User: The target is dynein light chain from Cupressales.

Target sequence: MDVDSCIHIQDNVVKKEQEEQRKKSMAVMRMKAVDVNIAALAAVLRVKVKMAAMPPLMQAQAFRCARKTLDAMDRKPAKSSSFRLALALKQEFDECYGPAWHCIAGRSFGSFVTHSFGGFLYFSLDNLSILLFKTTVQLVQ

Starting binder sequence: MKSVEVEVLDKNGKVLFRFGFSFKDDSDDEEVYNVILQHLASYLAFNIAEDLAEIFKKLVKSDKDKEIRKEIKKAAKKYNLIIKFKDEN

The two are predicted to dock like this:
């Protein structure tokens, strides 16, 4: 019943080893189920994947976050909607996976970027291209 | 095709990060600098990124690339950042 689009594989685990082992087993099963369904999820959310070097669970999180964020904007006409989408994705991934994530959203652009292993996703929603990737650069405070 | 390459330095001249983008020749300046601002903001702490985004959003309506760049540099100076565009030697 509770289909949470924000899957927290990093959920804090109580230090009781018996409960931790049970939770880890359930998390592995959820990861396998998400892996099987990533193509179906992309189709349901009308996402077209252009290039991915990212675990399927993280891809699913990006697709859900992008769709949710973009659909919320359609109810509030705002300039720089792509800027807010890019920032929302970057912030979610920094929180869930640690910095430094980068996201660019636009109708057409080219880029030259370097990314960490497993931290690159290039996809589209509707007419918007979205590039999400991780680097080892420290955030400037 | 046109490219924009950006280098961001601290006040001591140390390069903090750099990036570049290519755009179609018919891309307008609003699209170009929106992408540049999104990427610039992704390297910065959230409060700095929001402040720069609001300032630049108001200014991107300028017809002149040079004026947009000048305002980007001015806003970044507030946070002790020096921004260089590669083509401005």

Advisor: Every structure and binding outcome here comes from computation, and none from experiment.

User: The first trial is F46→V + E54→L. In the binder's second helix, F46 rests against target L87 and Q91, and E54 forms a salt bridge with target R84. Does this variant hold the target more tightly?

Advisor: Seemingly not; its predicted grip loosens, and no reliable pose emerges. Losing the aromatic ring or the charge pair could be responsible, but the trial cannot separate them.

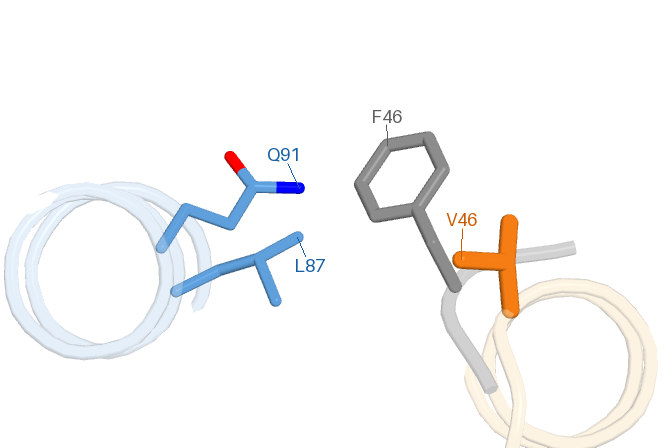
F46→V near target L87 and Q91, with the old side chain gray, the new one orange and target residues blue. Throughout, dashed lines are the polar contacts of just the one model drawn; the text counts only contacts that most of the models share.

User: V35, in the binder's first helix, lies against target I104. Is complex formation favoured or disfavoured by V35→Q?

Advisor: Strongly disfavoured, in the prediction, with no dependable placement of the binder. A longer, polar side chain probably suits this hydrophobic spot poorly.

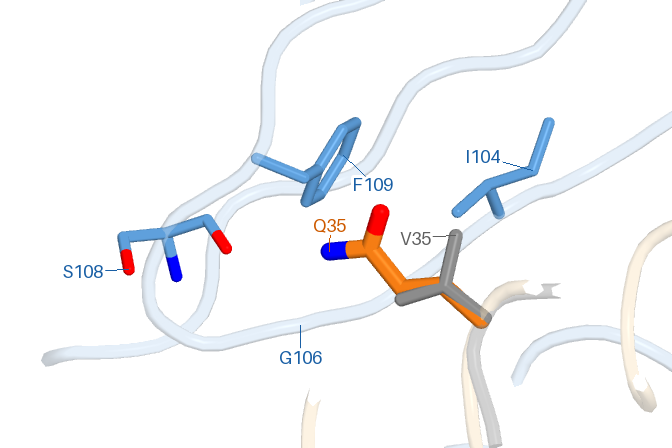
V35→Q laid onto the earlier pose, with target I104, G106, S108 and F109.

User: S3, on the binder's first strand, has no consistent contact with the target. Does the S3→R variant retain less affinity than the best design so far?

Advisor: Yes, it is predicted to retain far less, and its pose is uncertain. The contacts do not explain why. The starting design stays.

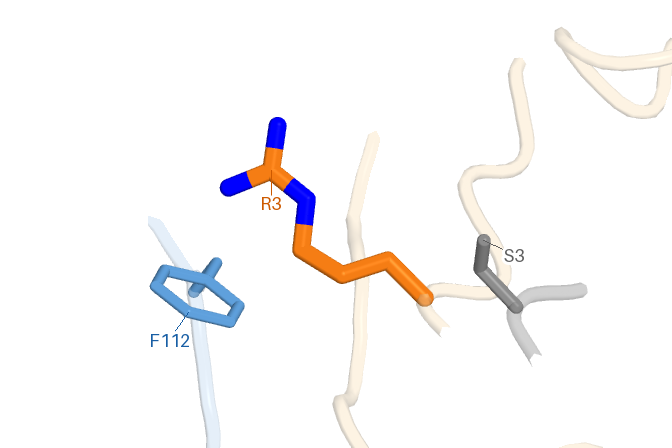
S3→R with target F112.

User: In the binder's second helix, A53 touches target F83, and K57 sits near the similarly positive target R84. Predict the consequence of A53→M + K57→E for target engagement.

Advisor: Probably much stronger engagement, so both changes carry forward. M53 reaches target S80, F83 and R84, while E57 hydrogen-bonds to S80 and forms a salt bridge with R84, which binder E54 gives up. Binder F56 also gains contact with target K79 and F83. Fuller packing and turning repulsion into attraction are both plausible causes.

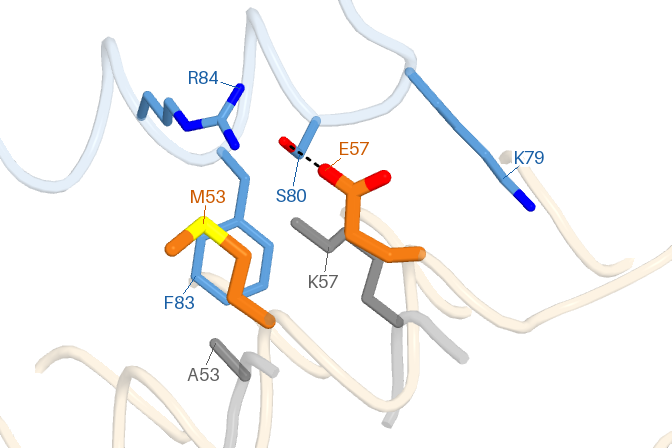
A53→M + K57→E with target K79, S80, F83 and R84.

User: Binder N34, in the first helix, hydrogen-bonds to target S82, and binder K58, in the second, grazes target K79. Does N34→D + K58→M make the binder less effective?

Advisor: Yes, it is predicted to be far less effective. D34 keeps the hydrogen bond and M58 makes no lasting contact, but binder L37 and F56 both come away from target F83. That thinner packing may matter, though neither change can be singled out.

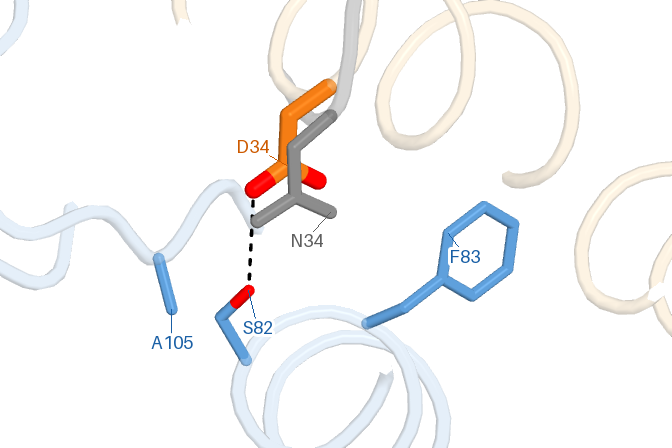
N34→D with target S82, F83 and A105.

User: In the best design so far, binder V35 touches target I104 and F109. Should I expect V35→A to boost binding?

Advisor: No, expect a decline. A35 only brushes I104 and no longer reaches F109. Alanine seems too small to fill the space, and the glutamine result suggests that extra length with polarity is no substitute for valine either.

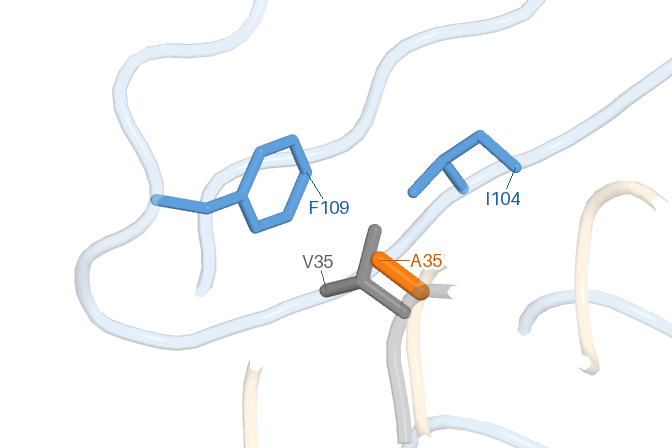
V35→A with target I104 and F109.

User: F21, on the binder's second strand, lies against target I104, F109 and S111. Does the F21→A variant hold on more tightly?

Advisor: Seemingly yes; the model gives it a firmer grip, and the change is kept. A21 only skims target G110, S111 and F112, while binder H39 gains a hydrogen bond to S111 and leaves target H102 and F133. Removing the ring may relieve crowding and let the histidine settle differently.

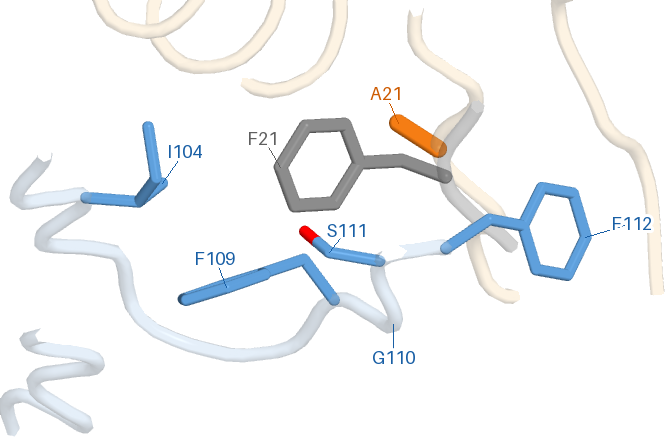
F21→A with target I104, F109, G110, S111 and F112.

User: Binder L52, in the second helix, lightly touches target F83, and binder L81, in a loop, rests on target V140. Is complex formation favoured or disfavoured by L52→K + L81→R?

Advisor: It is predicted to be heavily disfavoured. K52 contacts F83 and R81 still meets V140, but binder L16 and F17 lose V140. Both changes put charge beside hydrophobic groups, which may be costly or disturb the binder's own packing.

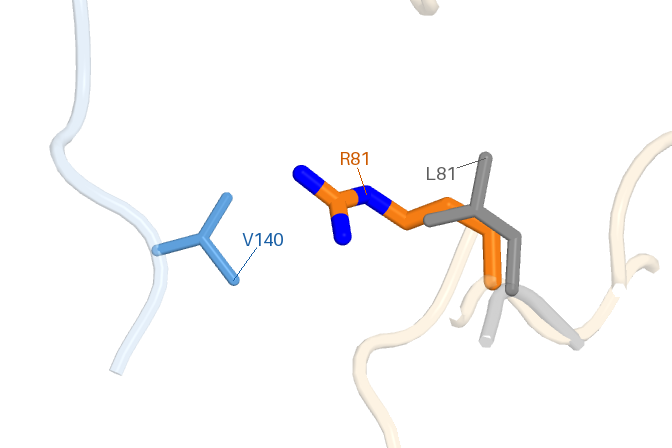
L81→R beside target V140, with the old binder laid onto the new pose.

User: Y43, in the binder's first helix, touches target H102 and V137 and makes a backbone hydrogen bond with V140. Binder I48, in the second helix, grazes target V140 and Q141. Does Y43→F + I48→L retain less affinity?

Advisor: Yes, far less, as computed. F43 adds contacts with target V113 and F133 but loses the backbone bond, and L48 has no stable contact. Binder L16, F17 and L44 all leave V140. The target's tail appears to shift, although which change drives the loss is unresolved.

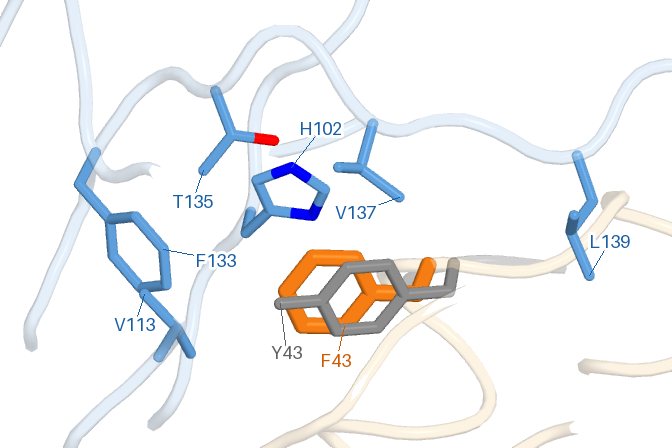
Y43→F with target H102, V113, F133, T135, V137 and L139.

User: Binder Q38, in the first helix, nestles among target F83, A86, I104 and A105, hydrogen-bonding to the A105 backbone. Binder A45, in a loop, bonds backbone to backbone with target V140 and touches Q141. Predict the consequence of Q38→E + A45→I.

Advisor: Probably much weaker engagement, with no trustworthy pose. Glutamate lacks glutamine's side-chain hydrogen-bond donor and brings charge into largely nonpolar surroundings. Isoleucine might also crowd the loop, so either could be responsible.

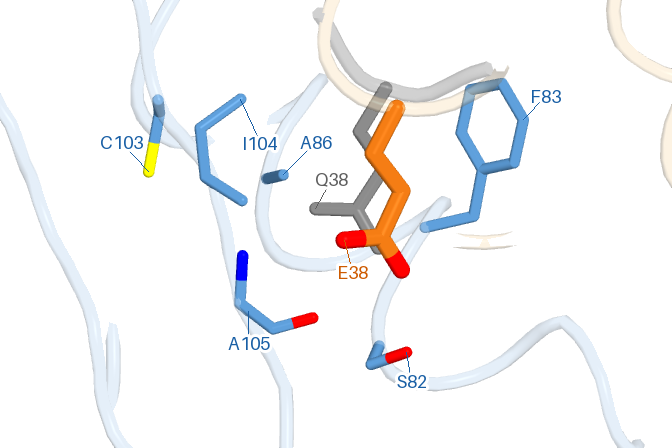
Q38→E laid onto the earlier pose, with target S82, F83, A86, C103, I104 and A105.

User: Binder H39, in the first helix, touches target I104 and hydrogen-bonds to S111. Does H39→N make the binder less effective?

Advisor: Yes, far less effective in the prediction. N39 keeps I104 but loses the bond to S111, and binder L81 leaves target V140. Asparagine is polar too, but probably lacks the reach and shape of the histidine ring.

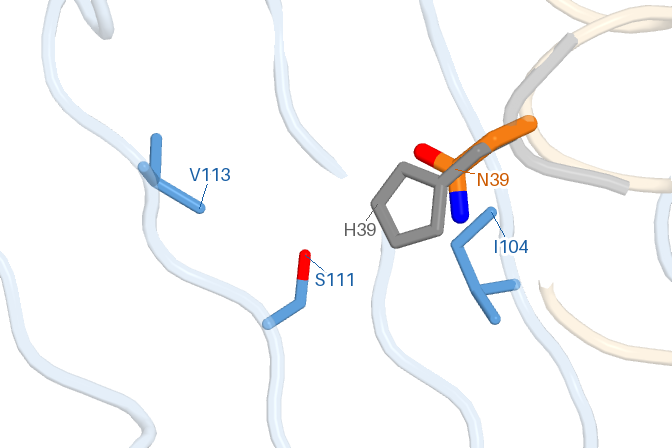
H39→N with target I104, S111 and V113.

User: Binder F17, on the second strand, touches target V140, and binder A41, in the first helix, touches target F83. Should I expect F17→W + A41→S to boost binding?

Advisor: No, expect a steep decline. W17 meets target V137 instead, and binder L16, Y43 and L44 lose their hold on V140. S41 still touches F83. The larger ring may displace the target's tail, or the hydroxyl may sit badly against F83.

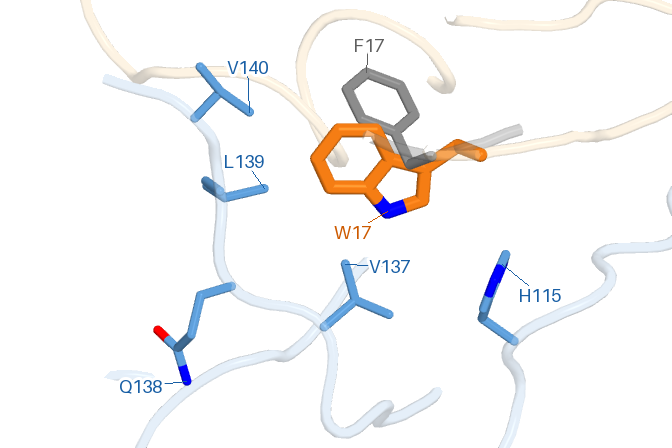
F17→W with target H115, V137, Q138, L139 and V140.

User: Binder K24, in a loop, just brushes target S108, and binder M53 lies against target S80, F83 and R84. Does the K24→P + M53→L variant hold on more tightly?

Advisor: Seemingly yes, by a large predicted margin, and both changes carry forward. P24 settles against S108, L53 keeps F83 and R84, and binder E30 forms a salt bridge with target K79. Proline may stiffen the loop, and leucine may fill its site with less flexibility than methionine, but their shares are unknown.

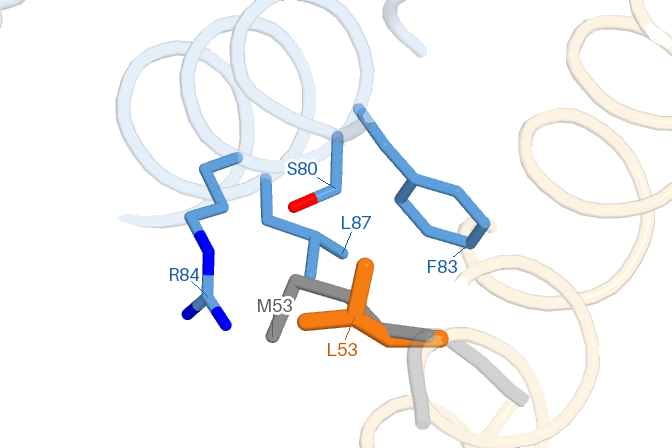
M53→L with target S80, F83, R84 and L87.

User: That E30 sits in the binder's first helix, lying along target K79 as well as pairing with its charge. Is complex formation favoured or disfavoured by E30→D?

Advisor: Neither; predicted formation is about the same, and E30 stays. The shorter D30 hardly reaches K79, so this salt bridge apparently contributes little.

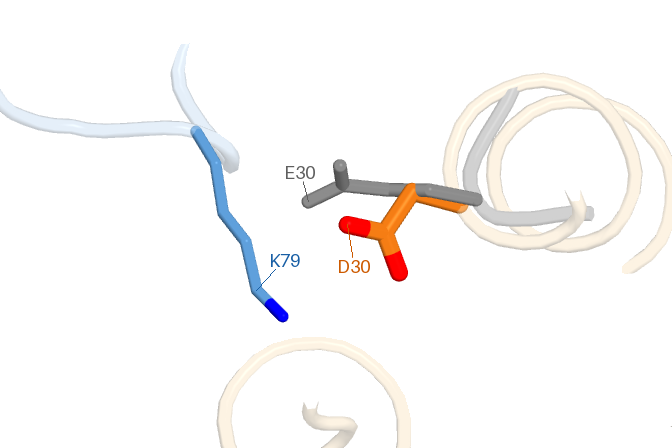
E30→D with target K79.

User: Binder L44, in the loop after the first helix, touches target V140, and binder L53 touches target F83 and R84. Does L44→E + L53→A retain less affinity?

Advisor: Yes, it is predicted to retain much less. E44 leaves V140 and only skims target K90 and L139, while A53 keeps F83 alone. Both remove a leucine's hydrophobic bulk. The result fits a preference for a larger side chain at binder position 53, without isolating it.

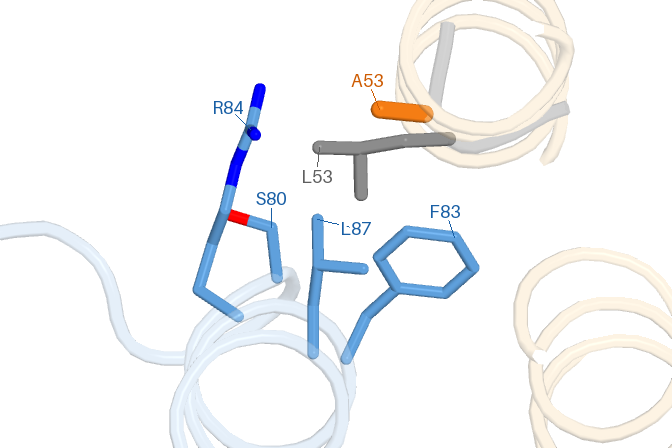
L53→A with target S80, F83, R84 and L87.

User: Binder S42, in the first helix, touches and hydrogen-bonds to target H102, and also makes a hydrogen bond involving backbone with target K90. Predict the consequence of S42→N.

Advisor: Probably much weaker engagement. N42 keeps the K90 bond and presses against target K90, H102 and C103, but trades the H102 hydrogen bond for one to the C103 backbone. The site may be too tight for asparagine, despite the added contacts.

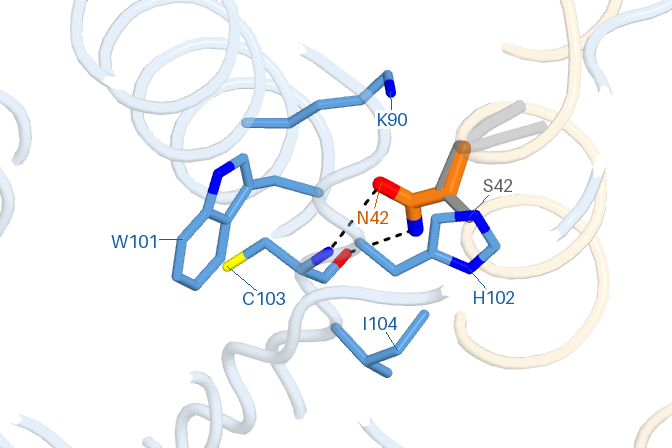
S42→N with target K90, W101, H102, C103 and I104.

User: Binder A45 still has its backbone bond with target V140 and its contact with Q141. Does A45→G make the binder less effective?

Advisor: No, it is predicted to be about equally effective, and A45 stays. G45 makes no persistent contact, and binder L16 and F17 leave V140. However, F17 finds target L139 and binder A49 finds target L87, which may compensate. Losing V140 contacts therefore need not explain the earlier declines by itself.

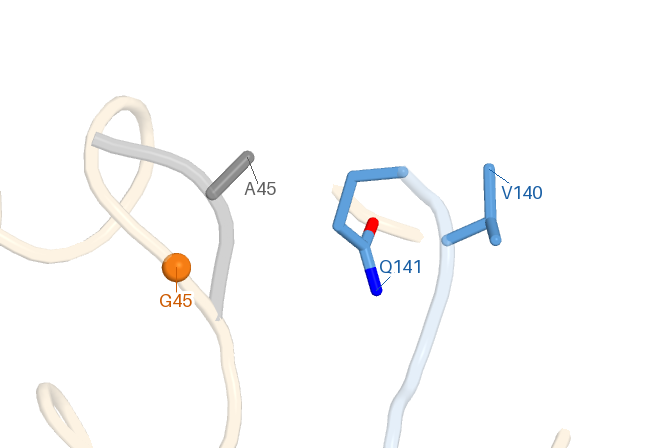
A45→G with target V140 and Q141.

User: Which design comes out best overall?

Advisor: The one carrying F21→A + K24→P + A53→L + K57→E. It is predicted to bind far better than the start, with a confidently modelled interface.

Final binder sequence: MKSVEVEVLDKNGKVLFRFGASFPDDSDDEEVYNVILQHLASYLAFNIAEDLLEIFEKLVKSDKDKEIRKEIKKAAKKYNLIIKFKDEN

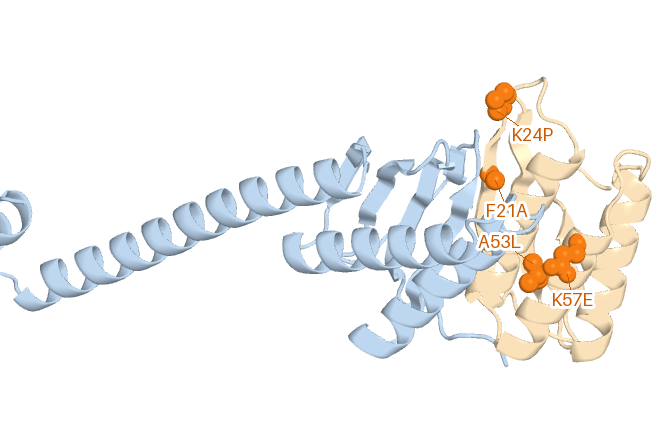
The whole final complex, with the target pale blue, the binder pale orange and side chains that differ from the start as orange spheres.

User: What does this target want from a binder?

Advisor: The predictions favour a precisely fitted first helix: a compact hydrophobic V35 against target I104 and F109, H39 bonding to target S111, and a small S42 at target H102. Neutral Q38, bonding to the target A105 backbone, looks worth keeping too. Alongside, the binder's second strand pairs with target G110 and F112, and alanine is favoured over phenylalanine at binder position 21.

On evidence from paired changes, the predictions also favour leucine at binder position 53 against target F83 and R84, an acid at 57 facing R84, and proline at 24 beside target S108. Binder L16, F17, L44 and L81 form a hydrophobic cradle for target V140, though that tail seems able to shift. Binder positions 30 and 45 tolerate a slightly smaller residue.

The predictions argue against resizing binder positions 35, 39 and 42, against arginine at 3 and, less certainly, against new charges beside the hydrophobic patches. They reward fit more than extra contacts.